Target, a YpoC family protein from Salibacterium aidingense: MDELDIPGHLAVSPFYNTALIRDENPRKSKYPFIDEILWHNGVAELPPWEAPLQYIPVLFKEWDEDFSYVETCFSKKDRKTAYPYMIYHIASVISIISWMNHTRVPDVSAPSIGKELEELKRSPSNIGDRIVFVTAKPDHHHSFKQLQSLMIENRKQFAIVKLEEKKRKSGSFNDSRREI

Starting design, a 93-residue minibinder: GARRLAAETAAQRPELEEKIAYYEANANAVTEPVFARIRATVARSRELEAELEEKLEEGVDDESEEALDIADEIDKLLGEAFELYLEAKNLQQ

The predicted pose of the binder on its target:
Amino acid sequence: MDELDIPGHLAVSPFYNTALIRDENPRKSKYPFIDEILWHNGVAELPPWEAPLQYIPVLFKEWDEDFSYVETCFSKKDRKTAYPYMIYHIASVISIISWMNHTRVPDVSAPSIGKELEELKRSPSNIGDRIVFVTAKPDHHHSFKQLQSLMIENRKQFAIVKLEEKKRKSGSFNDSRREI
Amino acid sequence: GARRLAAETAAQRPELEEKIAYYEANANAVTEPVFARIRATVARSRELEAELEEKLEEGVDDESEEALDIADEIDKLLGEAFELYLEAKNLQQ
């Protein structure tokens, strides 16, 4: 299936100006919020917010792979090339925050997204101001620096989430492995 | 060019200044030094805007590395003012 419907709460500027994606390889083409869009269209078996340990590492890996290229774009003052990468990874920051809280991405319109993320229990400090700042001028170098900081903070918070899940599974496993 | 880049950054500043003013109205002994740094940062940005305009009027090419480096510093200073604003906000909460 080459056609994907974009959920209405995600189909807003600056992420989208259309309600459809037509692409044979949509994940490879780095559409914002692509994991939730795939679930919405019945392609994925699990919603990503129910499987954060499976989905979140992929988004961090993509950031790590793109980082030097985007940094080079800004050092060369090539804002036009950087822009789609900035939009994708801003969507990744929002997705990571939401999924760490076991919820789908909220309404991503500004200023709604800032208020929505501030209400979540696990988020970067001052996320409301910071996410609005970054989305206002995604092609500015100061937005790239802020995005980098948000990714660092998300990675630290995700490390805590991983430890909590490992302790839960380890305790459960130890109980079930009682020797006769 | 440099003129357009600097103008885009300057257009973003009024919203940040409104947020700064809201918290500066309630500054205390802990946050007053941070607001002093914010004021210095904004003042430096305005100086660079004037410097860029003067150089362009003197014939410096809008696409030159010299002009673009000034525009980049203006962009960097907006980011620094934003970081200081976040620090002041945290200290007052």

The site on the target comprised the helical residues Arg79, Asp129, Arg130, Phe133, Ala136, His141, His142 and Gln146, and the loop residues Lys77, Asn126, Lys137, Asp139 and His140. The binder faced this largely polar surface with helices 1 and 3. All complexes were computed models, and all outcomes were predicted from them rather than measured.

Trial 1 changed binder Glu8 to Arg and Phe82 to Leu, and was predicted to be strongly deleterious. Glu8 had grazed target His140, while Phe82 had rested against target Asp129, Arg130 and Phe133. The variant could not be placed reliably on the target, and the effects of the charge reversal and the lost ring could not be separated. The starting design remained the running best.

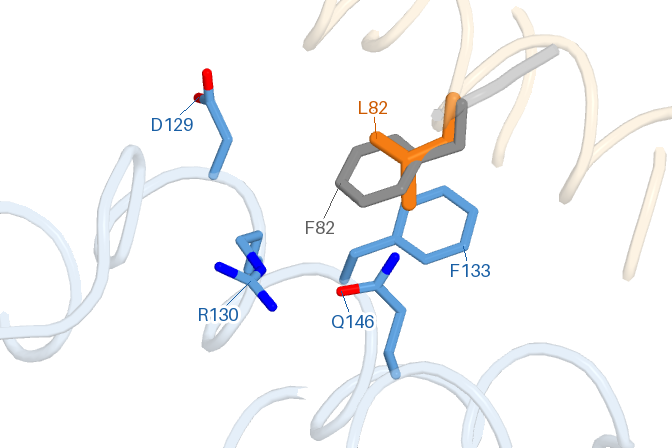
Phe82 to Leu beside target Asp129, Arg130, Phe133 and Gln146, with the old side chain gray, the new one orange and target residues blue. Each close-up shows one of several predicted models, with close polar atoms joined by dashes; the description keeps to bonds found in a majority of the models.

In trial 2, Asp69 to Glu was predicted to be neutral and was not kept. Either acid at this helix 3 position formed a salt bridge with target Lys77, suggesting that the flexible lysine could accommodate an extra methylene in its partner.

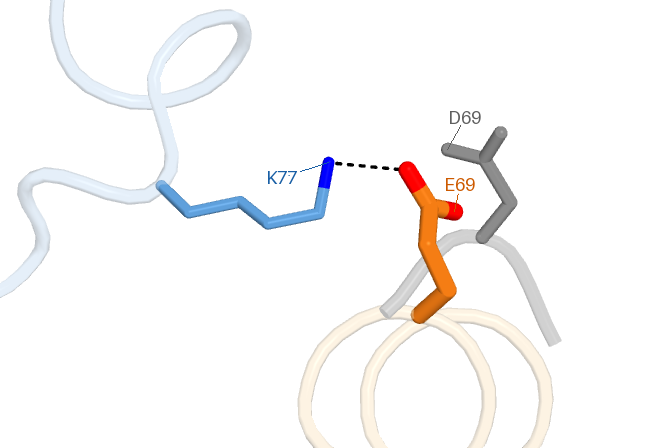
Asp69 to Glu beside target Lys77.

Trial 3 combined Thr9 to Ile with Glu58 to Gly, a pair that was predicted to be beneficial and was carried forward. Residue 9, in helix 1, only brushed target His140 in both designs, and residue 58, in helix 2, made no lasting target contact in either. Binder Gln12 lost its contact with target Lys137, and binder Asp75 its hydrogen bond to His140. The contacts did not explain the gain.

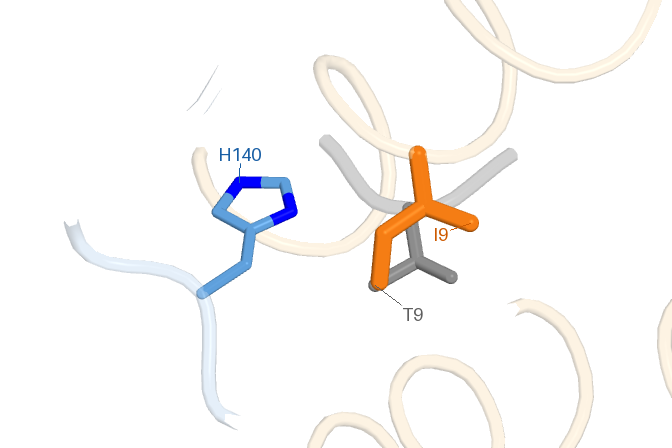
Thr9 to Ile beside target His140.

Leu5 to Tyr, in trial 4, was predicted to be beneficial and entered the running best. Like leucine, this helix 1 tyrosine lay against target Arg79 and His140, but it also hydrogen-bonded to the backbone of target His141. Binder Gln12 regained contact with target Lys137, although binder Glu8 and Asp75 gave up some contacts. A broad ring with a polar tip probably suited the flat arginine and histidine side chains better than an aliphatic group did.

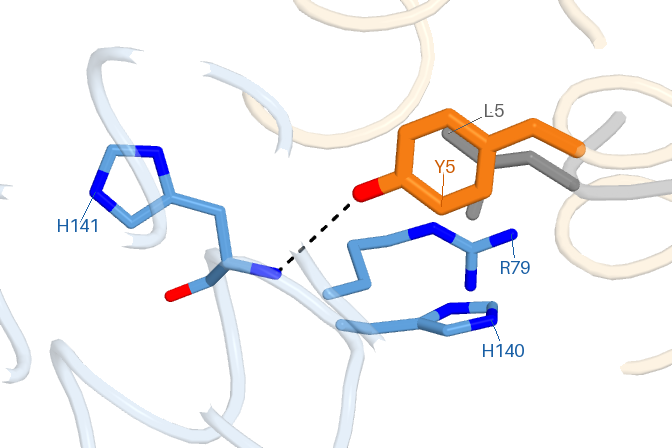
Leu5 to Tyr with target Arg79, His140 and His141.

Trial 5 made two edits in helix 3, Leu68 to Glu and Glu83 to Asp, and was predicted to be deleterious. Glu68 stayed against target Lys77 and added a salt bridge with target Arg79. Asp83 kept the hydrogen bond to target Gln146 and added one to target His142. However, binder Glu8 lost its bonds to target Arg79 and His140, and binder Gln12 its bond to His142. Helix 3 may have gained partners at the expense of helix 1.

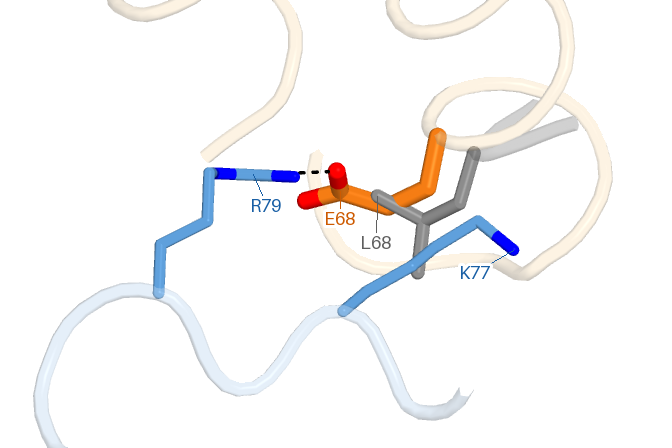
Leu68 to Glu with target Lys77 and Arg79.

In trial 6, Lys19 to Tyr and Phe82 to Leu were together predicted to be deleterious. Residue 19, in helix 1, exchanged a salt bridge with target Asp129 for contact with target Phe133. In helix 3, Leu82 still reached Phe133 but no longer covered target Asp129 or Arg130. Either loss could have outweighed the added packing around Phe133.

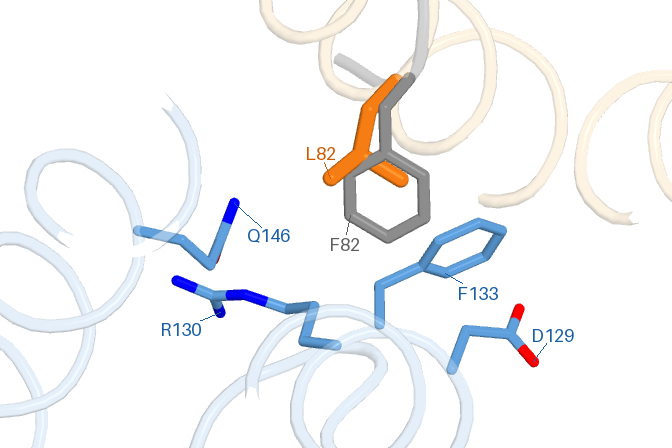
Phe82 to Leu with target Asp129, Arg130, Phe133 and Gln146.

Trial 7 paired Glu8 to Asp with Gln12 to Leu, both in helix 1, and was predicted to be strongly deleterious. Glu8 had formed a salt bridge with target Arg79 and a hydrogen bond with target His140, whereas the shorter aspartate paired with target Lys137. Leu12 still lay against Lys137 but could not replace the glutamine's hydrogen bond to target His142. The loss of these polar links was a plausible cause, though neither edit was tested alone.

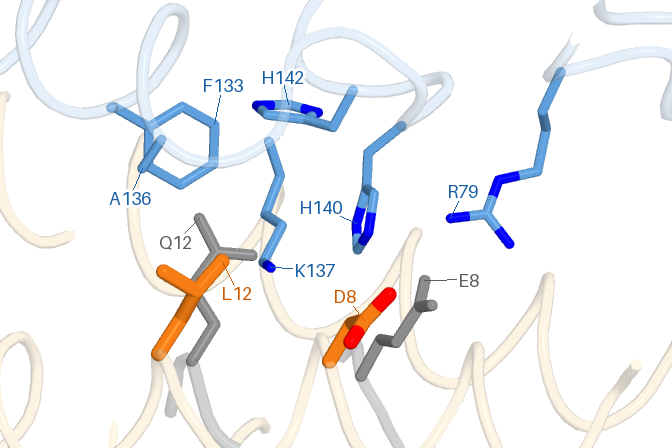
Glu8 to Asp and Gln12 to Leu near target Arg79, Lys137, His140 and His142.

Asp72 to Ile and Asp75 to Leu, in trial 8, were predicted to be strongly deleterious. On helix 3, Asp72 had formed a salt bridge with target Lys77, and Asp75 had hydrogen-bonded to the backbone of target His141 and His142. Modelling gave no dependable arrangement for the variant. Hydrocarbon side chains can make neither interaction, so the pair probably left these target groups without suitable partners.

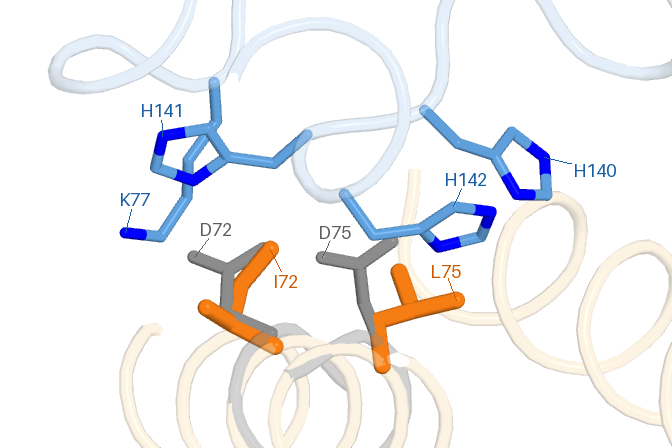
Asp72 to Ile and Asp75 to Leu, superimposed on the earlier design's pose, with target Lys77, His140, His141 and His142.

In trial 9, Tyr5 to Asn was predicted to be strongly deleterious. Asparagine hydrogen-bonded to target Arg79, but gave up the ring's packing against target Arg79 and His140 and its bond to the target His141 backbone. This single edit suggested that a small polar group could not substitute for bulk and reach here.

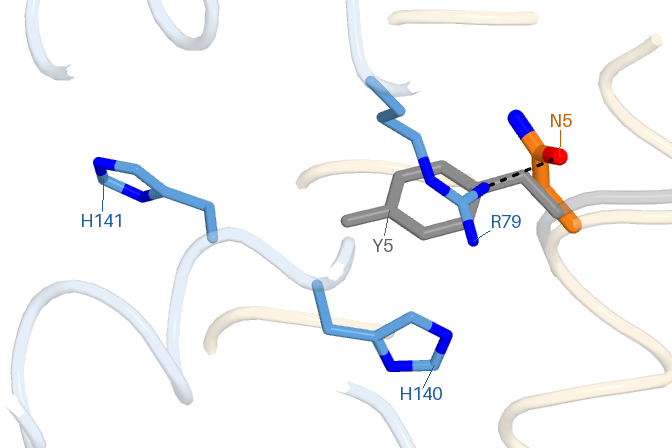
Tyr5 to Asn with target Arg79, His140 and His141.

Trial 10, Ile9 to Leu, was predicted to be neutral, and isoleucine was retained. Leucine sat more fully against target His140, and binder Gln12 gained a hydrogen bond to the same histidine. These additional contacts brought no evident advantage.

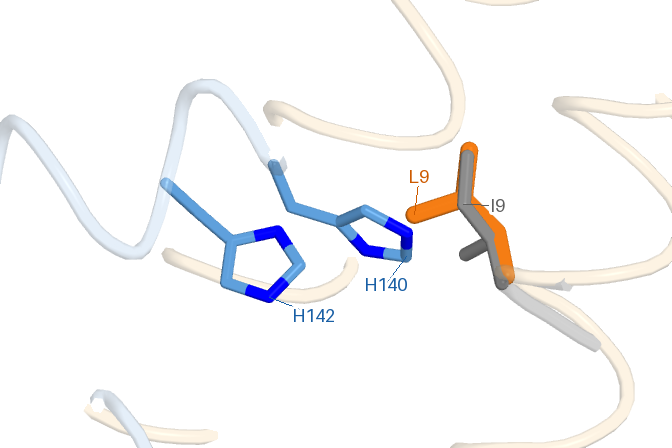
Ile9 to Leu beside target His140 and His142.

Phe82 to Tyr, in trial 11, was predicted to be neutral and was not adopted. The ring remained against target Arg130 and Phe133, while the tyrosine hydrogen-bonded to target Asp129 and to the backbone of Asp129 and Arg130. The new bonds may only have repaid the cost of removing the hydroxyl from water.

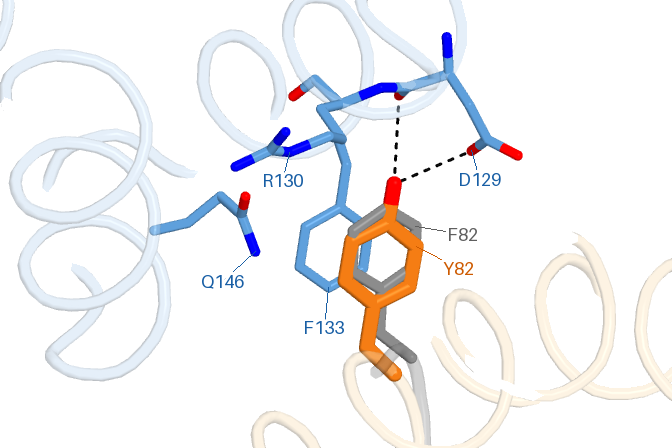
Phe82 to Tyr with target Asp129, Arg130, Phe133 and Gln146.

Trial 12 changed Glu65 to Asp and Asp69 to Leu in helix 3, and was predicted to be deleterious. Glu65 had made marginal contact with target Lys77 and Asp69 had formed a salt bridge with it, but neither replacement engaged the target consistently. The lost salt bridge seemed the likelier cause, although the edits were not separated.

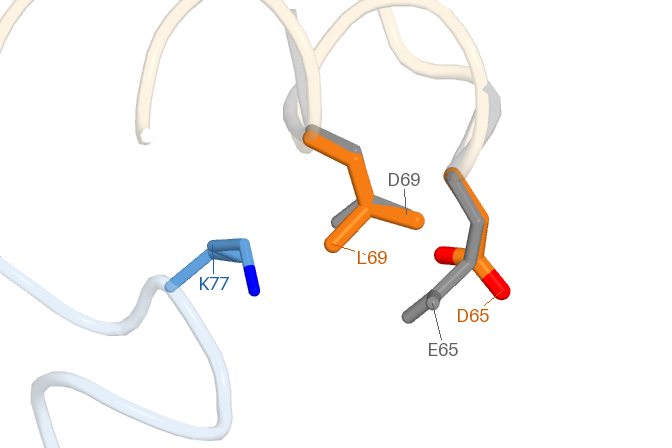
Glu65 to Asp and Asp69 to Leu beside target Lys77.

In trial 13, Leu68 to Glu alone was predicted to be neutral and was not kept. Glutamate preserved the contact with target Lys77 and added a salt bridge with target Arg79, to no net benefit. Because trial 5 had started from the same running best, its decline probably arose from Glu83 to Asp, alone or in combination with Glu68.

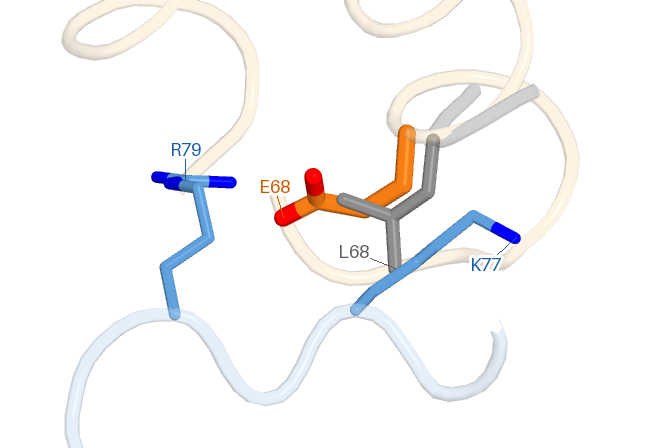
Leu68 to Glu beside target Lys77 and Arg79.

Trial 14 introduced Ala11 to Glu and Pro14 to Ala in helix 1 and was predicted to be beneficial, so both edits joined the running best. Ala11 had lacked a stable partner, whereas Glu11 formed a salt bridge with target Lys137. Residue 14 stayed out of the interface, although alanine generally suits a helix better than proline. The charge pair, a steadier helix or both could have contributed.

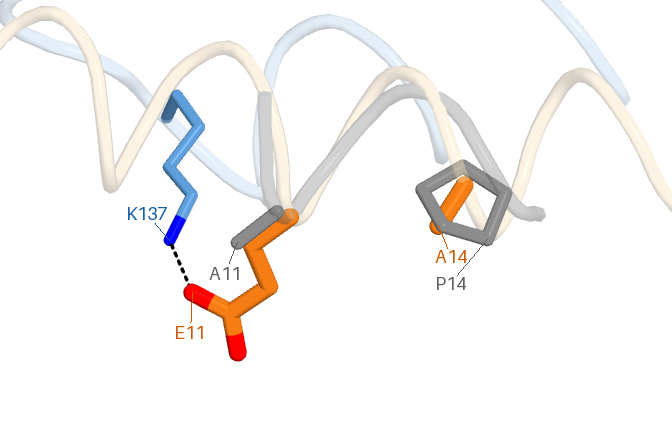
Ala11 to Glu and Pro14 to Ala with target Lys137.

In trial 15, Tyr5 to Leu with Asp75 to Glu was predicted to be strongly deleterious. Leu5 still contacted target Arg79 and His140. Glu75 remained bonded to the backbone of target His142 and extended to a salt bridge with Arg79, while binder Glu8 lost its own bridge to that arginine. Undoing the earlier tyrosine gain probably contributed, and the longer acid may also have competed with Glu8.

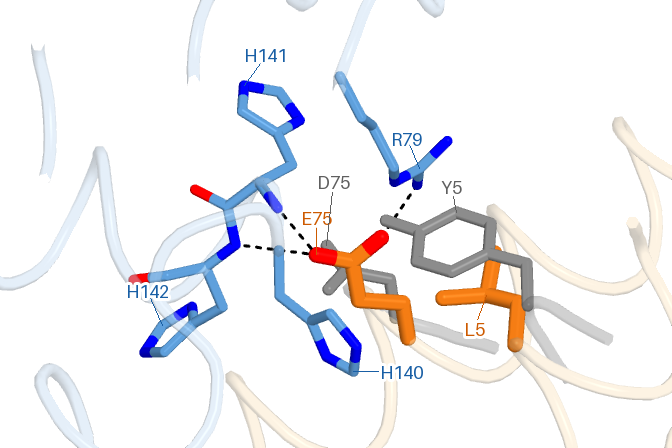
Tyr5 to Leu and Asp75 to Glu with target Arg79, His140, His141 and His142.

Trial 16 combined Leu68 to Phe with Asp75 to Glu and was predicted to be deleterious. Phe68 lost the leucine's contact with target Lys77. Glu75 engaged target His140, His141 and His142 more extensively than aspartate had, but binder Gln12 lost its hydrogen bond to His142 and binder Leu78 its packing there. As in trial 15, the longer acid may have displaced neighbouring interactions, though its effect was not isolated.

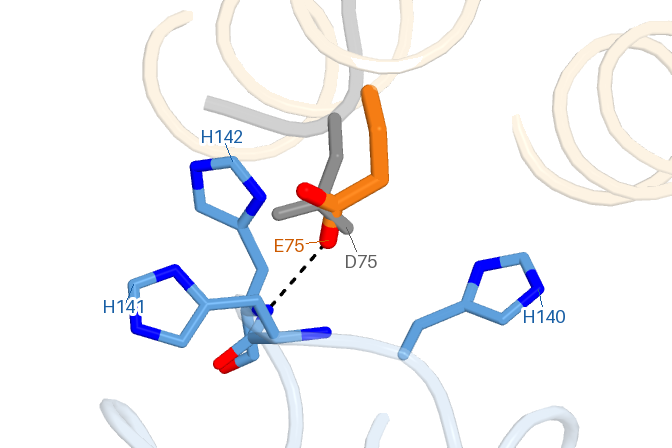
Asp75 to Glu beside target His140, His141 and His142.

Tyr5 to Gln and Glu8 to Tyr, in trial 17, were predicted to be strongly deleterious. Gln5 only skimmed target Arg79. Tyr8 bonded to the backbone of target Ala136 in place of the glutamate's links to target Arg79 and His140, and binder Glu11 lost its bridge to target Lys137. Binder Asp72 and Asp75 paired with Arg79, which apparently did not compensate for the losses along helix 1.

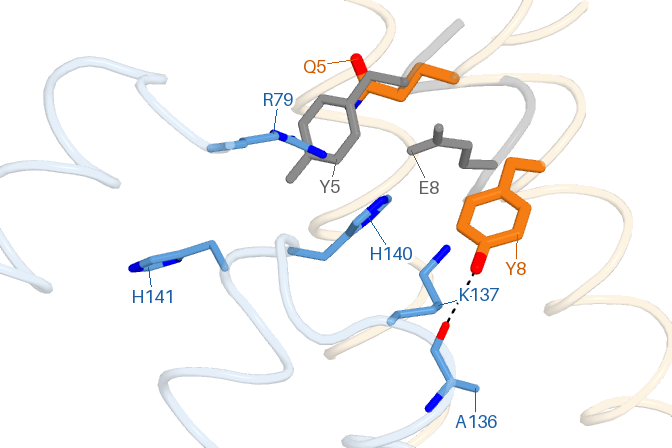
Tyr5 to Gln and Glu8 to Tyr with target Arg79, Ala136, Lys137, His140 and His141.

Trial 18 changed Glu8 to Lys and Glu11 to Val, and was predicted to be strongly deleterious. Neither new residue held a target contact, so the salt bridges to target Arg79 and Lys137 from these positions disappeared. The binder shifted, and its Tyr5 came away from target Arg79 and His140. Although Glu8 had sat near the like charge of target Asp139, the two acids together appeared to help position helix 1.

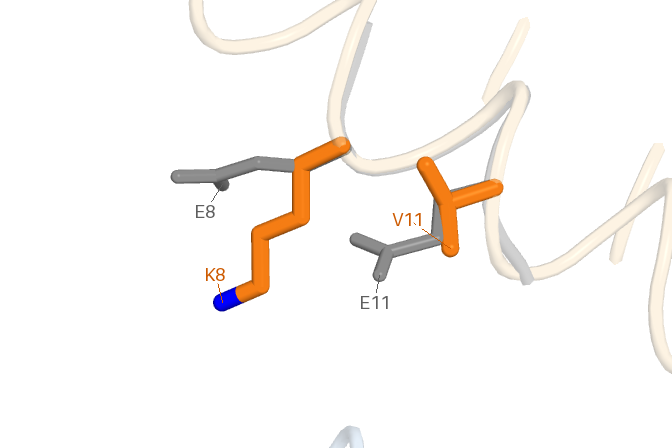
Glu8 to Lys and Glu11 to Val, with the old binder superimposed on the new pose and no target residue near enough to be drawn.

The best design overall came from trial 14 and carried Leu5 to Tyr, Thr9 to Ile, Ala11 to Glu, Pro14 to Ala and Glu58 to Gly. Together these edits were predicted to be strongly beneficial relative to the start, and the interface was modelled with confidence.

Final design: GARRYAAEIAEQRAELEEKIAYYEANANAVTEPVFARIRATVARSRELEAELEEKLEGGVDDESEEALDIADEIDKLLGEAFELYLEAKNLQQ

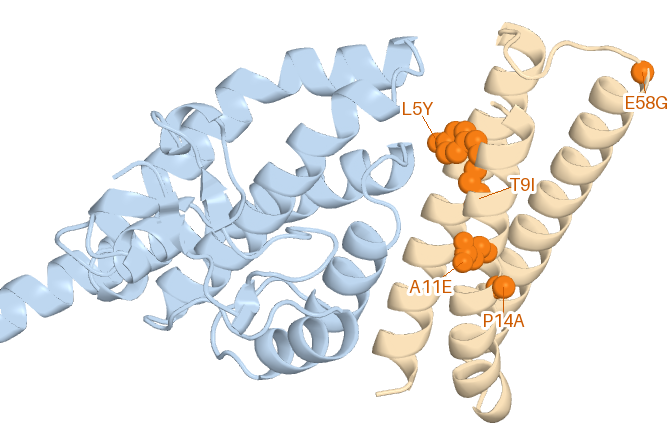
The final complex, with the target pale blue, the binder pale orange and side chains that differ from the start as orange spheres.

Overall, the predictions favored a binder that met the target's basic residues with acids and covered two patches with aromatic rings. On helix 1, this meant Tyr5 against target Arg79 and His140, Glu8 reaching the same pair, Glu11 opposite target Lys137, and Gln12 bonded to target His142 and the Phe133 backbone. On helix 3, it meant Asp or Glu at 69 and Asp72 facing target Lys77, the short Asp75 at target His141 and His142, Phe or Tyr at 82 over target Arg130 and Phe133, and Glu83 at target Gln146. Binder Lys19, Tyr85 and Lys89 surrounded target Asp129, and binder Leu68, Leu78, Leu86 and Asn90 completed the interface, though most of these were never varied.

The predictions disfavored a small polar residue at binder position 5. On the less direct evidence of paired edits, they also disfavored replacing interface acids with hydrophobic or basic residues, altering acid length at positions 8, 75 or 83, and removing the ring at 82. Extra contacts at positions 9, 68 and 82 brought no predicted gain, and designs that took a target partner from one binder residue to give it to another tended to fare worse.